The starting design is a nanobody of 116 residues, modelled against a bacterial STAS domain-containing protein. This document reports computed structures and predicted effects on binding, and none of them has been measured.

Target sequence: MPKVEVRISGAPEKEKIQSKLAFSAIVKGDVIIQSRLESDATLNDHLVWLWGMLKNERRFLKTLQAEGARISCHCTTSKREIHLLPNAAEMIHLLGIELIIETKSSS

Starting nanobody sequence: QVQLQESGGGLVQAGGSLRLSCAASGNTISGYFVGWYRQAPGKEREFVAGILRSSTYYADSVKGRFTISRDNAKNTVYLQMNSLKPEDTAVYYCAALSPYGVDSYWGQGTQVTVSS

In silico complex, binder last:
């Protein structure tokens, strides 16, 4: 089961960002938008959900990056295969952010 | 190639309930991300609730009062709105995002007015 979140690091006005971006929290100095889909969700389901939350905020995200923020989509999974459909790849491209996939052994 | 039509809006007293419907035609929306959004006069459009498959998500301002659900047989998504407050007054829109694309499809909106 993947855990997927968008992380915004290095931004100076974190509380303003949090108030603008739905479903966000400040965690260890980063603004985090965590996908809360259920355990049977695939990486693609999570990316579609996050795209639904963030597609209208693309200019805001680009402004933050121009101001020096680092923005990435982080996926943590114990699965041995990771499937990324073409629309999910396009969503990452259109958001203009990195997709970072960390695989962890479940045992 | 999905058309969405909202219905069920109207005038209701504070504390009352309404059920909005978002009926889809042109394709099944059973696998789509479907969300309800609202826009009050002079304010920006805001997310209210969403559903993707069986998973649901709510804006904090509506948690515990609103419930989103899906009826696949009718190709329709619902928003049950209970304990309505005057600040819930807005035009409510549904939107659907295909699991295979990046574009969204929007309905034309339905007015909800909550009187005190």
């Amino acid at each position: 089961m993947p855990k997927v979140e968008v992380r915004i690091s290095g931004a100076p006005e974190k509380e303003k960002i949090q108030s603008k971006l739905a479903f966000s929290a400040i965690v260890k100095g980063d603004v985090i938008i965590q996908s809360r889909l259920e355990s049977d969700a695939t990486l693609n389901d999570h990316l579609v959900w996050l795209w639904g939350m963030l597609k209208n905020e693309r200019r805001f995200l680009k402004t933050l990056q121009a101001e020096g923020a680092r923005i990435s989509c982080h996926c943590t999974t114990s699965k041995r295969e990771i499937h990324l459909l073409p629309n999910a790849a396009e969503m990452i491209h259109l958001l203009g952010i990195e997709l970072i996939i960390e695989t962890k052994s479940s045992s | 190639q999905v058309q969405l039509q909202e219905s069920g809006g109207g005038l209701v007293q504070a504390g009352g309930s309404l059920r909005l419907s978002c009926a889809a035609s042109g394709n099944t929306i059973s696998g789509y991300f479907v969300g309800w959004y609202r826009q009050a006069p002079g304010k920006e459009r805001e997310f209210v609730a969403g559903i993707l498959r069986s998973s649901t998500y709510y804006a904090d301002s509506v948690k515990g009062r609103f419930t989103i659900s899906r009826d696949n047989a009718k190709n329709t998504v619902y928003l049950q709105m209970n304990s309505l407050k005057p600040e819930d007054t807005a035009v409510y829109y549904c939107a659907a995002l295909s699991p295979y694309g990046v574009d969204s499809y929007w309905g034309q909106g339905t007015q909800v007015t909550v009187s005190s």

Residues are numbered sequentially along each chain, not by an antibody numbering scheme. The nanobody sits on a largely helical face of the target and its neighbouring loops. In CDR1, F33 rests on target W49, while framework F47 meets target F23 and M53. In CDR2, L52 touches target D45, R53 forms a salt bridge with that same aspartate, and Y57 lies against target R36 and W49. Framework K63 comes close to the like charge of target R36.

In CDR3, L97 touches target V48, the P99 backbone hydrogen-bonds to target N87, and S104 hydrogen-bonds to target K55. V102 makes backbone hydrogen bonds to target W51 and K55 and nestles among target W51, E90, M91 and L94.

Each design below adds one nanobody mutation to the working design, which is the best so far and initially the starting sequence.

What does P99->A in CDR3 do?

Prediction: The design scores below the starting nanobody and is set aside. P99 hydrogen-bonds to target N87 through its backbone, whereas the alanine variant cannot be placed reliably on the target. Alanine could in principle make the same bond, so the likely loss is the proline ring, which restricts the loop's shape.

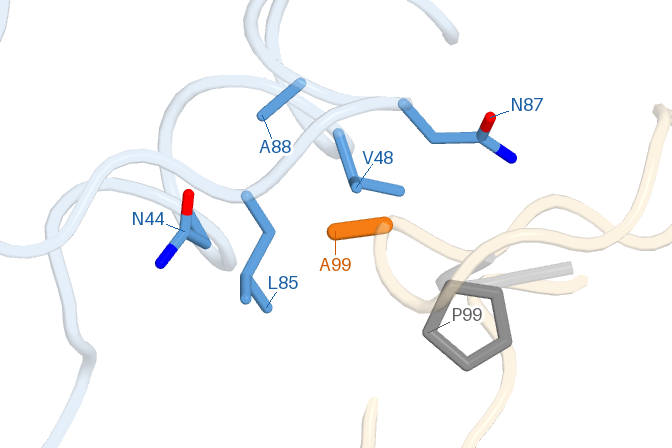
P99->A near target V48, L85 and N87, with the old side chain gray, the new one orange and the target's residues blue. The close-ups each come from a single predicted structure, whose polar contacts are dashed; the description keeps to bonds found in a majority of the models.

How does F33->I in CDR1 affect the complex?

Prediction: The modelled interaction gets weaker, so F33 stays. Phenylalanine rests on target W49, but with isoleucine the binding position becomes uncertain. Both are hydrophobic, which suggests that shape matters: isoleucine is shorter and branches next to the backbone, and may not reach across the tryptophan.

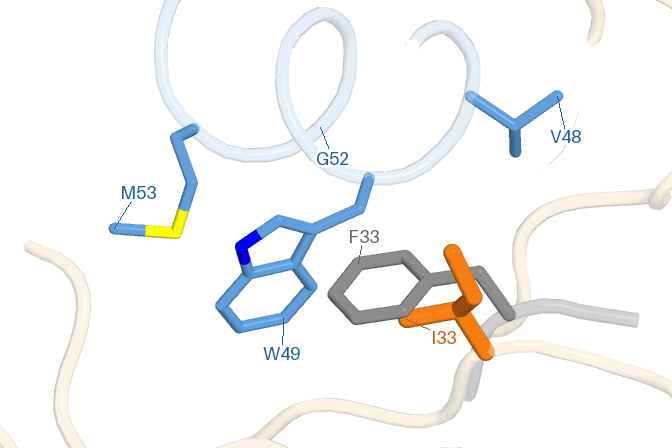
F33->I beside target V48, W49, G52 and M53.

What follows from V102->Q in CDR3?

Prediction: This design is expected to be a much weaker binder and is dropped. Valine lies among target W51, E90, M91 and L94, with its backbone bonded to target W51 and K55. The glutamine variant has no dependable placement. A longer, polar side chain probably fits poorly in this mostly nonpolar pocket.

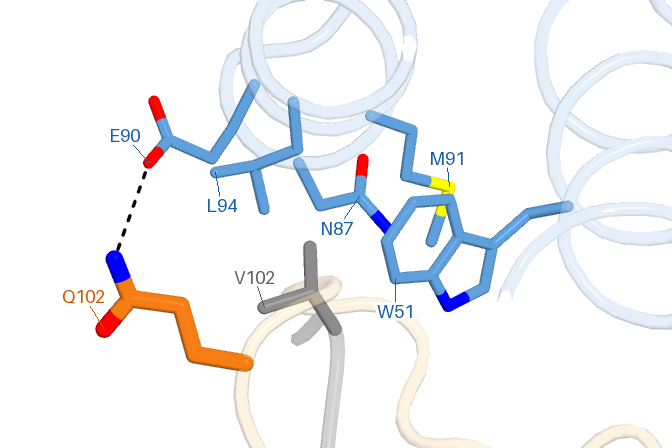
V102->Q among target W51, N87, E90, M91 and L94.

Where does Y58->I in CDR2 leave the design?

Prediction: The modelled interface improves greatly, and this becomes the working design. Tyrosine only grazes target F23, and isoleucine makes no lasting contact with the target. Elsewhere, nanobody Y57 gains target M53, while V102 loses target M91 and L94. These contacts do not explain so large a gain, though an indirect effect on how CDR2 sits is possible.

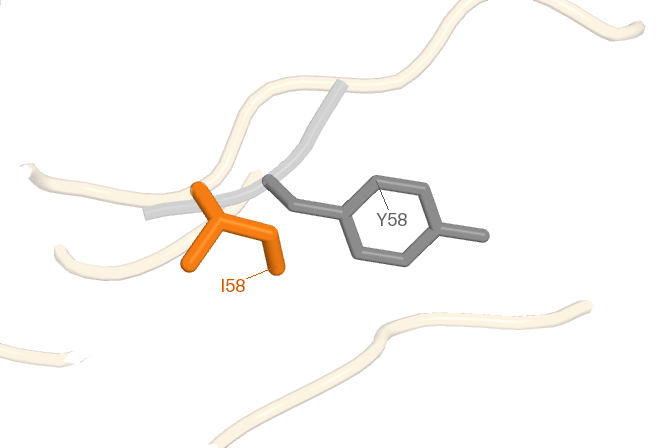
Y58->I, with no target residue close enough to be drawn.

What is the effect of L52->F, also in CDR2?

Prediction: The mutation is predicted to stabilize the complex and joins I58 in the working design. Leucine here touches target L37, D45 and W49. Phenylalanine keeps these and adds target V48, so the larger ring plausibly fills the space more completely.

The surroundings shift as well. Nanobody Y57 trades target M53 for R36, V102 regains target M91 and L94, and S104 loses its hydrogen bond to target K55.

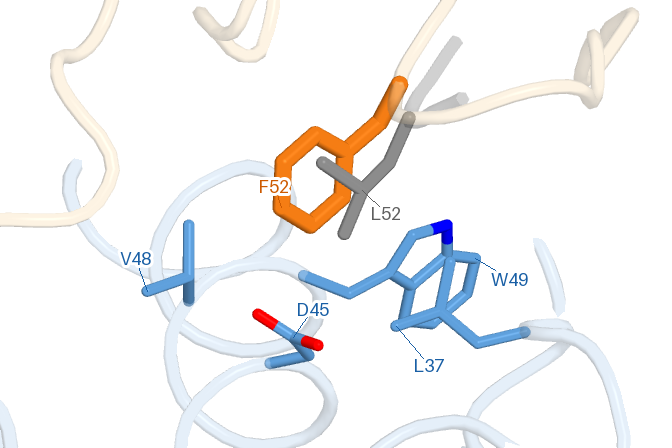
L52->F against target L37, D45, V48 and W49.

How does the design fare with V102->P?

Prediction: It scores far below the working design, which keeps valine. Proline retains only target E90 and L94, giving up the contacts with target W51, N87 and M91 and the backbone bonds to target W51 and K55. Nanobody Y100 also leaves target L85, and G101 loses its backbone bond to target N87. Proline has no backbone NH and imposes its own geometry, which probably distorts this stretch of CDR3.

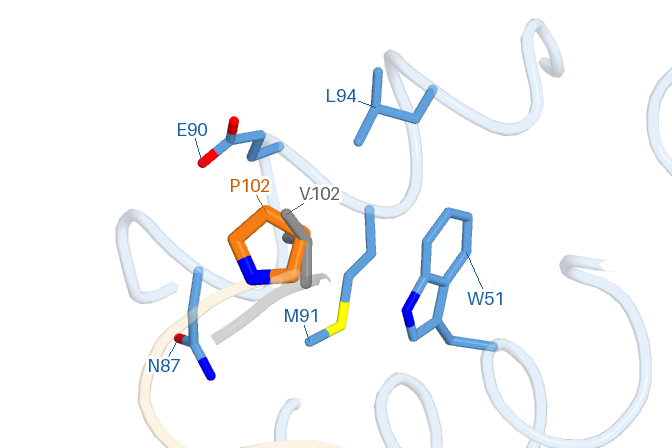
V102->P among target W51, N87, E90, M91 and L94.

What happens with Y57->H in CDR2?

Prediction: The modelled interaction is about as strong as before, and Y57 is retained. Tyrosine touches target F23, R36, L37 and W49. The smaller histidine keeps F23 and W49, loses R36 and L37, and picks up target M53, while nanobody S104 recovers its bond to target K55. The gains and losses may roughly cancel.

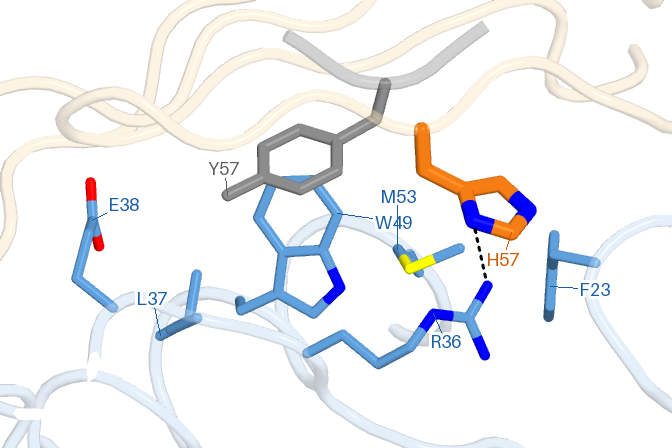
Y57->H near target F23, R36, L37, W49 and M53.

What does L97->F in CDR3 bring?

Prediction: The modelled interface deteriorates, so leucine stays. In the working design L97 leans on target W51. Phenylalanine keeps that contact and extends to target G52 and K55, but nanobody Y100 loses target L85. The bulkier ring may push the loop out of position, so touching more of the target need not mean fitting it better.

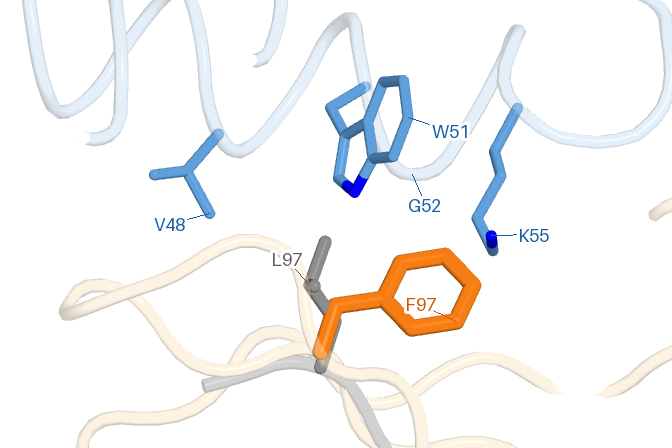
L97->F beside target V48, W51, G52 and K55.

How does the complex respond to V102->K?

Prediction: Lysine is predicted to destabilize the complex severely and is not kept. Valine fills its pocket beside target W51 and M91 and makes its backbone bonds, whereas the lysine variant finds no trustworthy position. Target E90 offers an opposite charge, but that apparently cannot repay crowding a long, charged side chain into this space.

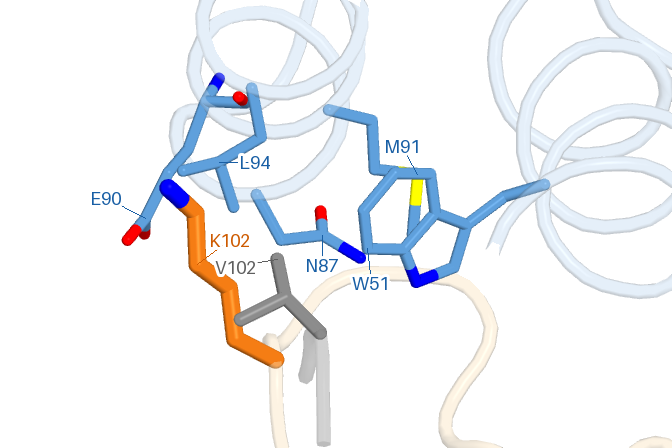
V102->K laid onto the earlier design's pose, among target W51, N87, E90, M91 and L94.

What is the result of V102->L?

Prediction: The modelled interaction gets much weaker, and valine remains. Leucine still touches target E90, M91 and L94, but loses the contacts with target W51 and N87 and the backbone bonds to target W51 and K55. New contacts from nanobody Y57 to target M53 and from L97 to target K55 do not compensate. Hydrophobicity alone seems insufficient: leucine branches farther from the backbone than valine and may keep the loop from seating.

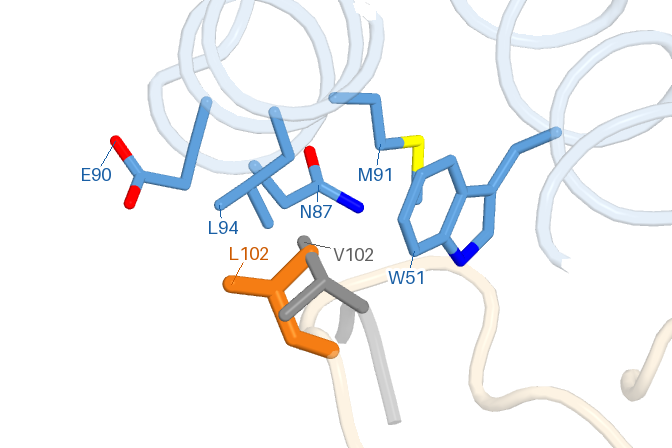
V102->L among target W51, N87, E90, M91 and L94.

What comes of G101->N in CDR3?

Prediction: The design falls far below the working design in predicted binding and is discarded. The glycine backbone hydrogen-bonds to target N87, whereas asparagine only brushes target N87 and M91. Neighbouring V102 loses its backbone bonds to target W51 and K55 and its contact with target N87.

Nanobody S55 gains target W49, and both L97 and S104 engage target K55, but this is not enough. The loop probably needs glycine's small size or backbone freedom to approach the target closely.

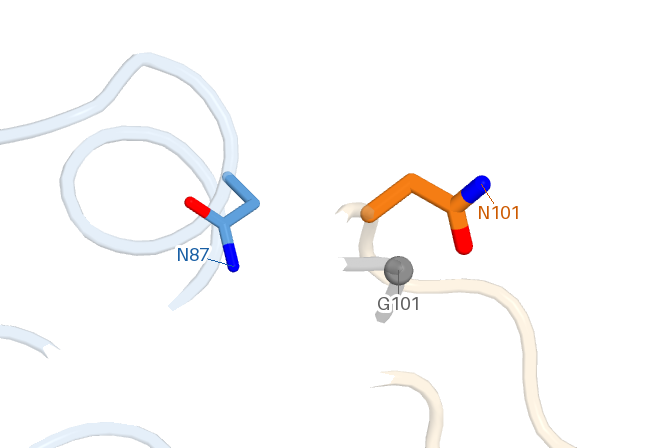
G101->N next to target N87.

What does F33->M in CDR1 change?

Prediction: This design is expected to be a much stronger binder, and M33 enters the working design alongside F52 and I58. Phenylalanine here touches target W49, G52 and M53; methionine keeps them and also reaches target V48. Its long, flexible chain may follow the helix surface better than a rigid ring or the shorter, branched isoleucine, although isoleucine was tried in an earlier background.

Nanobody S104 regains its bond to target K55. The gain comes despite losses: Y37 no longer bonds to the backbone of target G52, F52 leaves target W49, and V102 loses its backbone bond to target K55.

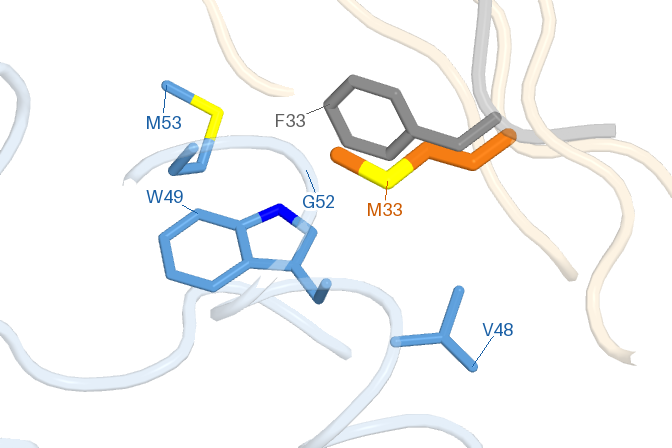
F33->M against target V48, W49, G52 and M53.

How does V102->H compare with the working design?

Prediction: The modelled interface deteriorates sharply, so the mutation is left out. Valine now touches target W51, N87, E90 and M91 and keeps its backbone bond to W51. With histidine, the model does not settle on a reliable arrangement. A flat, polar ring is probably a poor match for the space that valine fills.

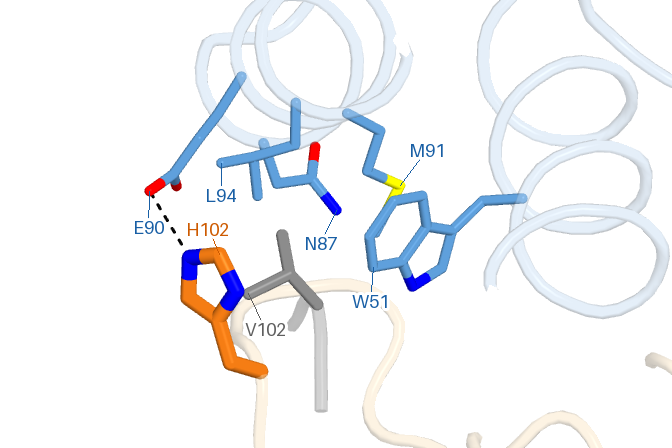
V102->H among target W51, N87, E90, M91 and L94.

What does Y57->W do to CDR2's contact with the target?

Prediction: Modelled binding is essentially unchanged, and tyrosine stays. Both rings lie against target F23, R36 and W49, so tryptophan's extra area finds no new partner. Together with the histidine result, this suggests room for aromatic rings of different sizes.

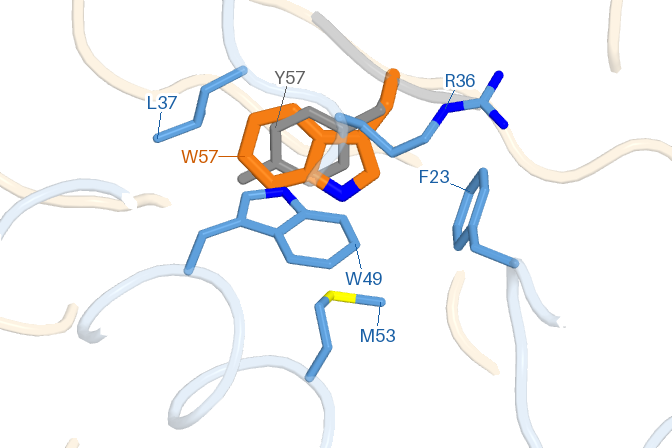
Y57->W near target F23, R36, L37, W49 and M53.

What is the outcome of V102->I?

Prediction: The design scores about level with the working design, which keeps valine. Isoleucine preserves the backbone bond to target W51 and the contacts with target W51, N87, E90 and M91. Like valine, and unlike its isomer leucine, it branches at the beta carbon, next to the backbone. That shared shape is the likely reason it is tolerated.

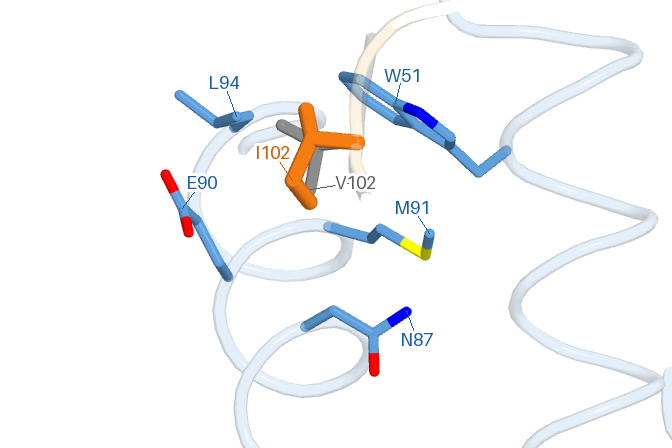
V102->I among target W51, N87, E90, M91 and L94.

What happens with S54->E in CDR2?

Prediction: The modelled interaction holds roughly steady, and serine is retained. S54 only skims target E38 and D40, and glutamate makes no persistent contact. At this edge of the interface it can probably point into solvent, away from those like charges.

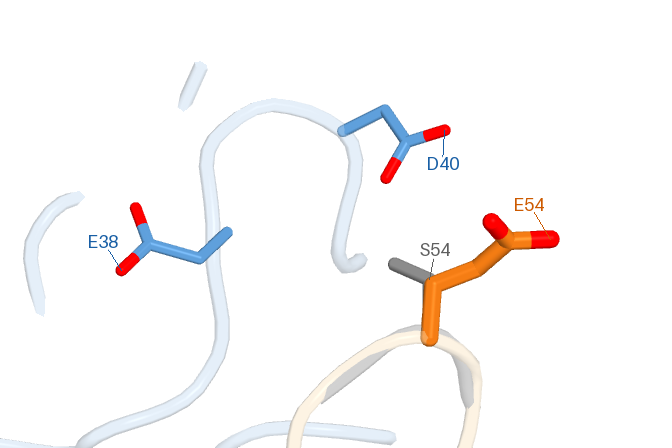
S54->E near target E38 and D40.

The best design overall carries F33->M, L52->F and Y58->I. It is predicted to bind far more strongly than the starting nanobody, and its interface is modelled with confidence.

Final nanobody sequence: QVQLQESGGGLVQAGGSLRLSCAASGNTISGYMVGWYRQAPGKEREFVAGIFRSSTYIADSVKGRFTISRDNAKNTVYLQMNSLKPEDTAVYYCAALSPYGVDSYWGQGTQVTVSS

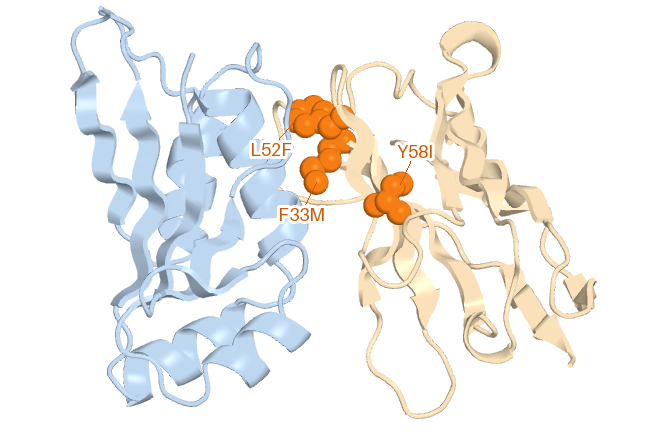
The whole final complex, with the target pale blue, the nanobody pale orange and the side chains that differ from the start as orange spheres.

Against this target, the predictions favor well-fitted hydrophobic side chains over the patch around target V48, W49 and M53. That means flexible methionine at nanobody position 33, phenylalanine at 52, and an aromatic ring at 57 facing target F23 and W49. Isoleucine is preferred to tyrosine at 58 for reasons the contacts leave open, while 54 accepts serine or glutamate.

In CDR3, they favor keeping L97 against target V48 and W51, P99 and G101 for backbone bonds to target N87, and a beta-branched hydrophobic residue, valine or isoleucine, at 102 beside target W51 and M91. Further support comes from positions that were never varied: F47 on target A22, F23 and M53, Y100 on target L85, salt bridges from E44 to target K20 and R53 to target D45, and hydrogen bonds from S55 to the target E38 backbone and S104 to target K55.

The predictions argue against isoleucine at 33, phenylalanine at 97, alanine at 99 and asparagine at 101, and strongly against proline, leucine or the polar and charged residues tried at 102.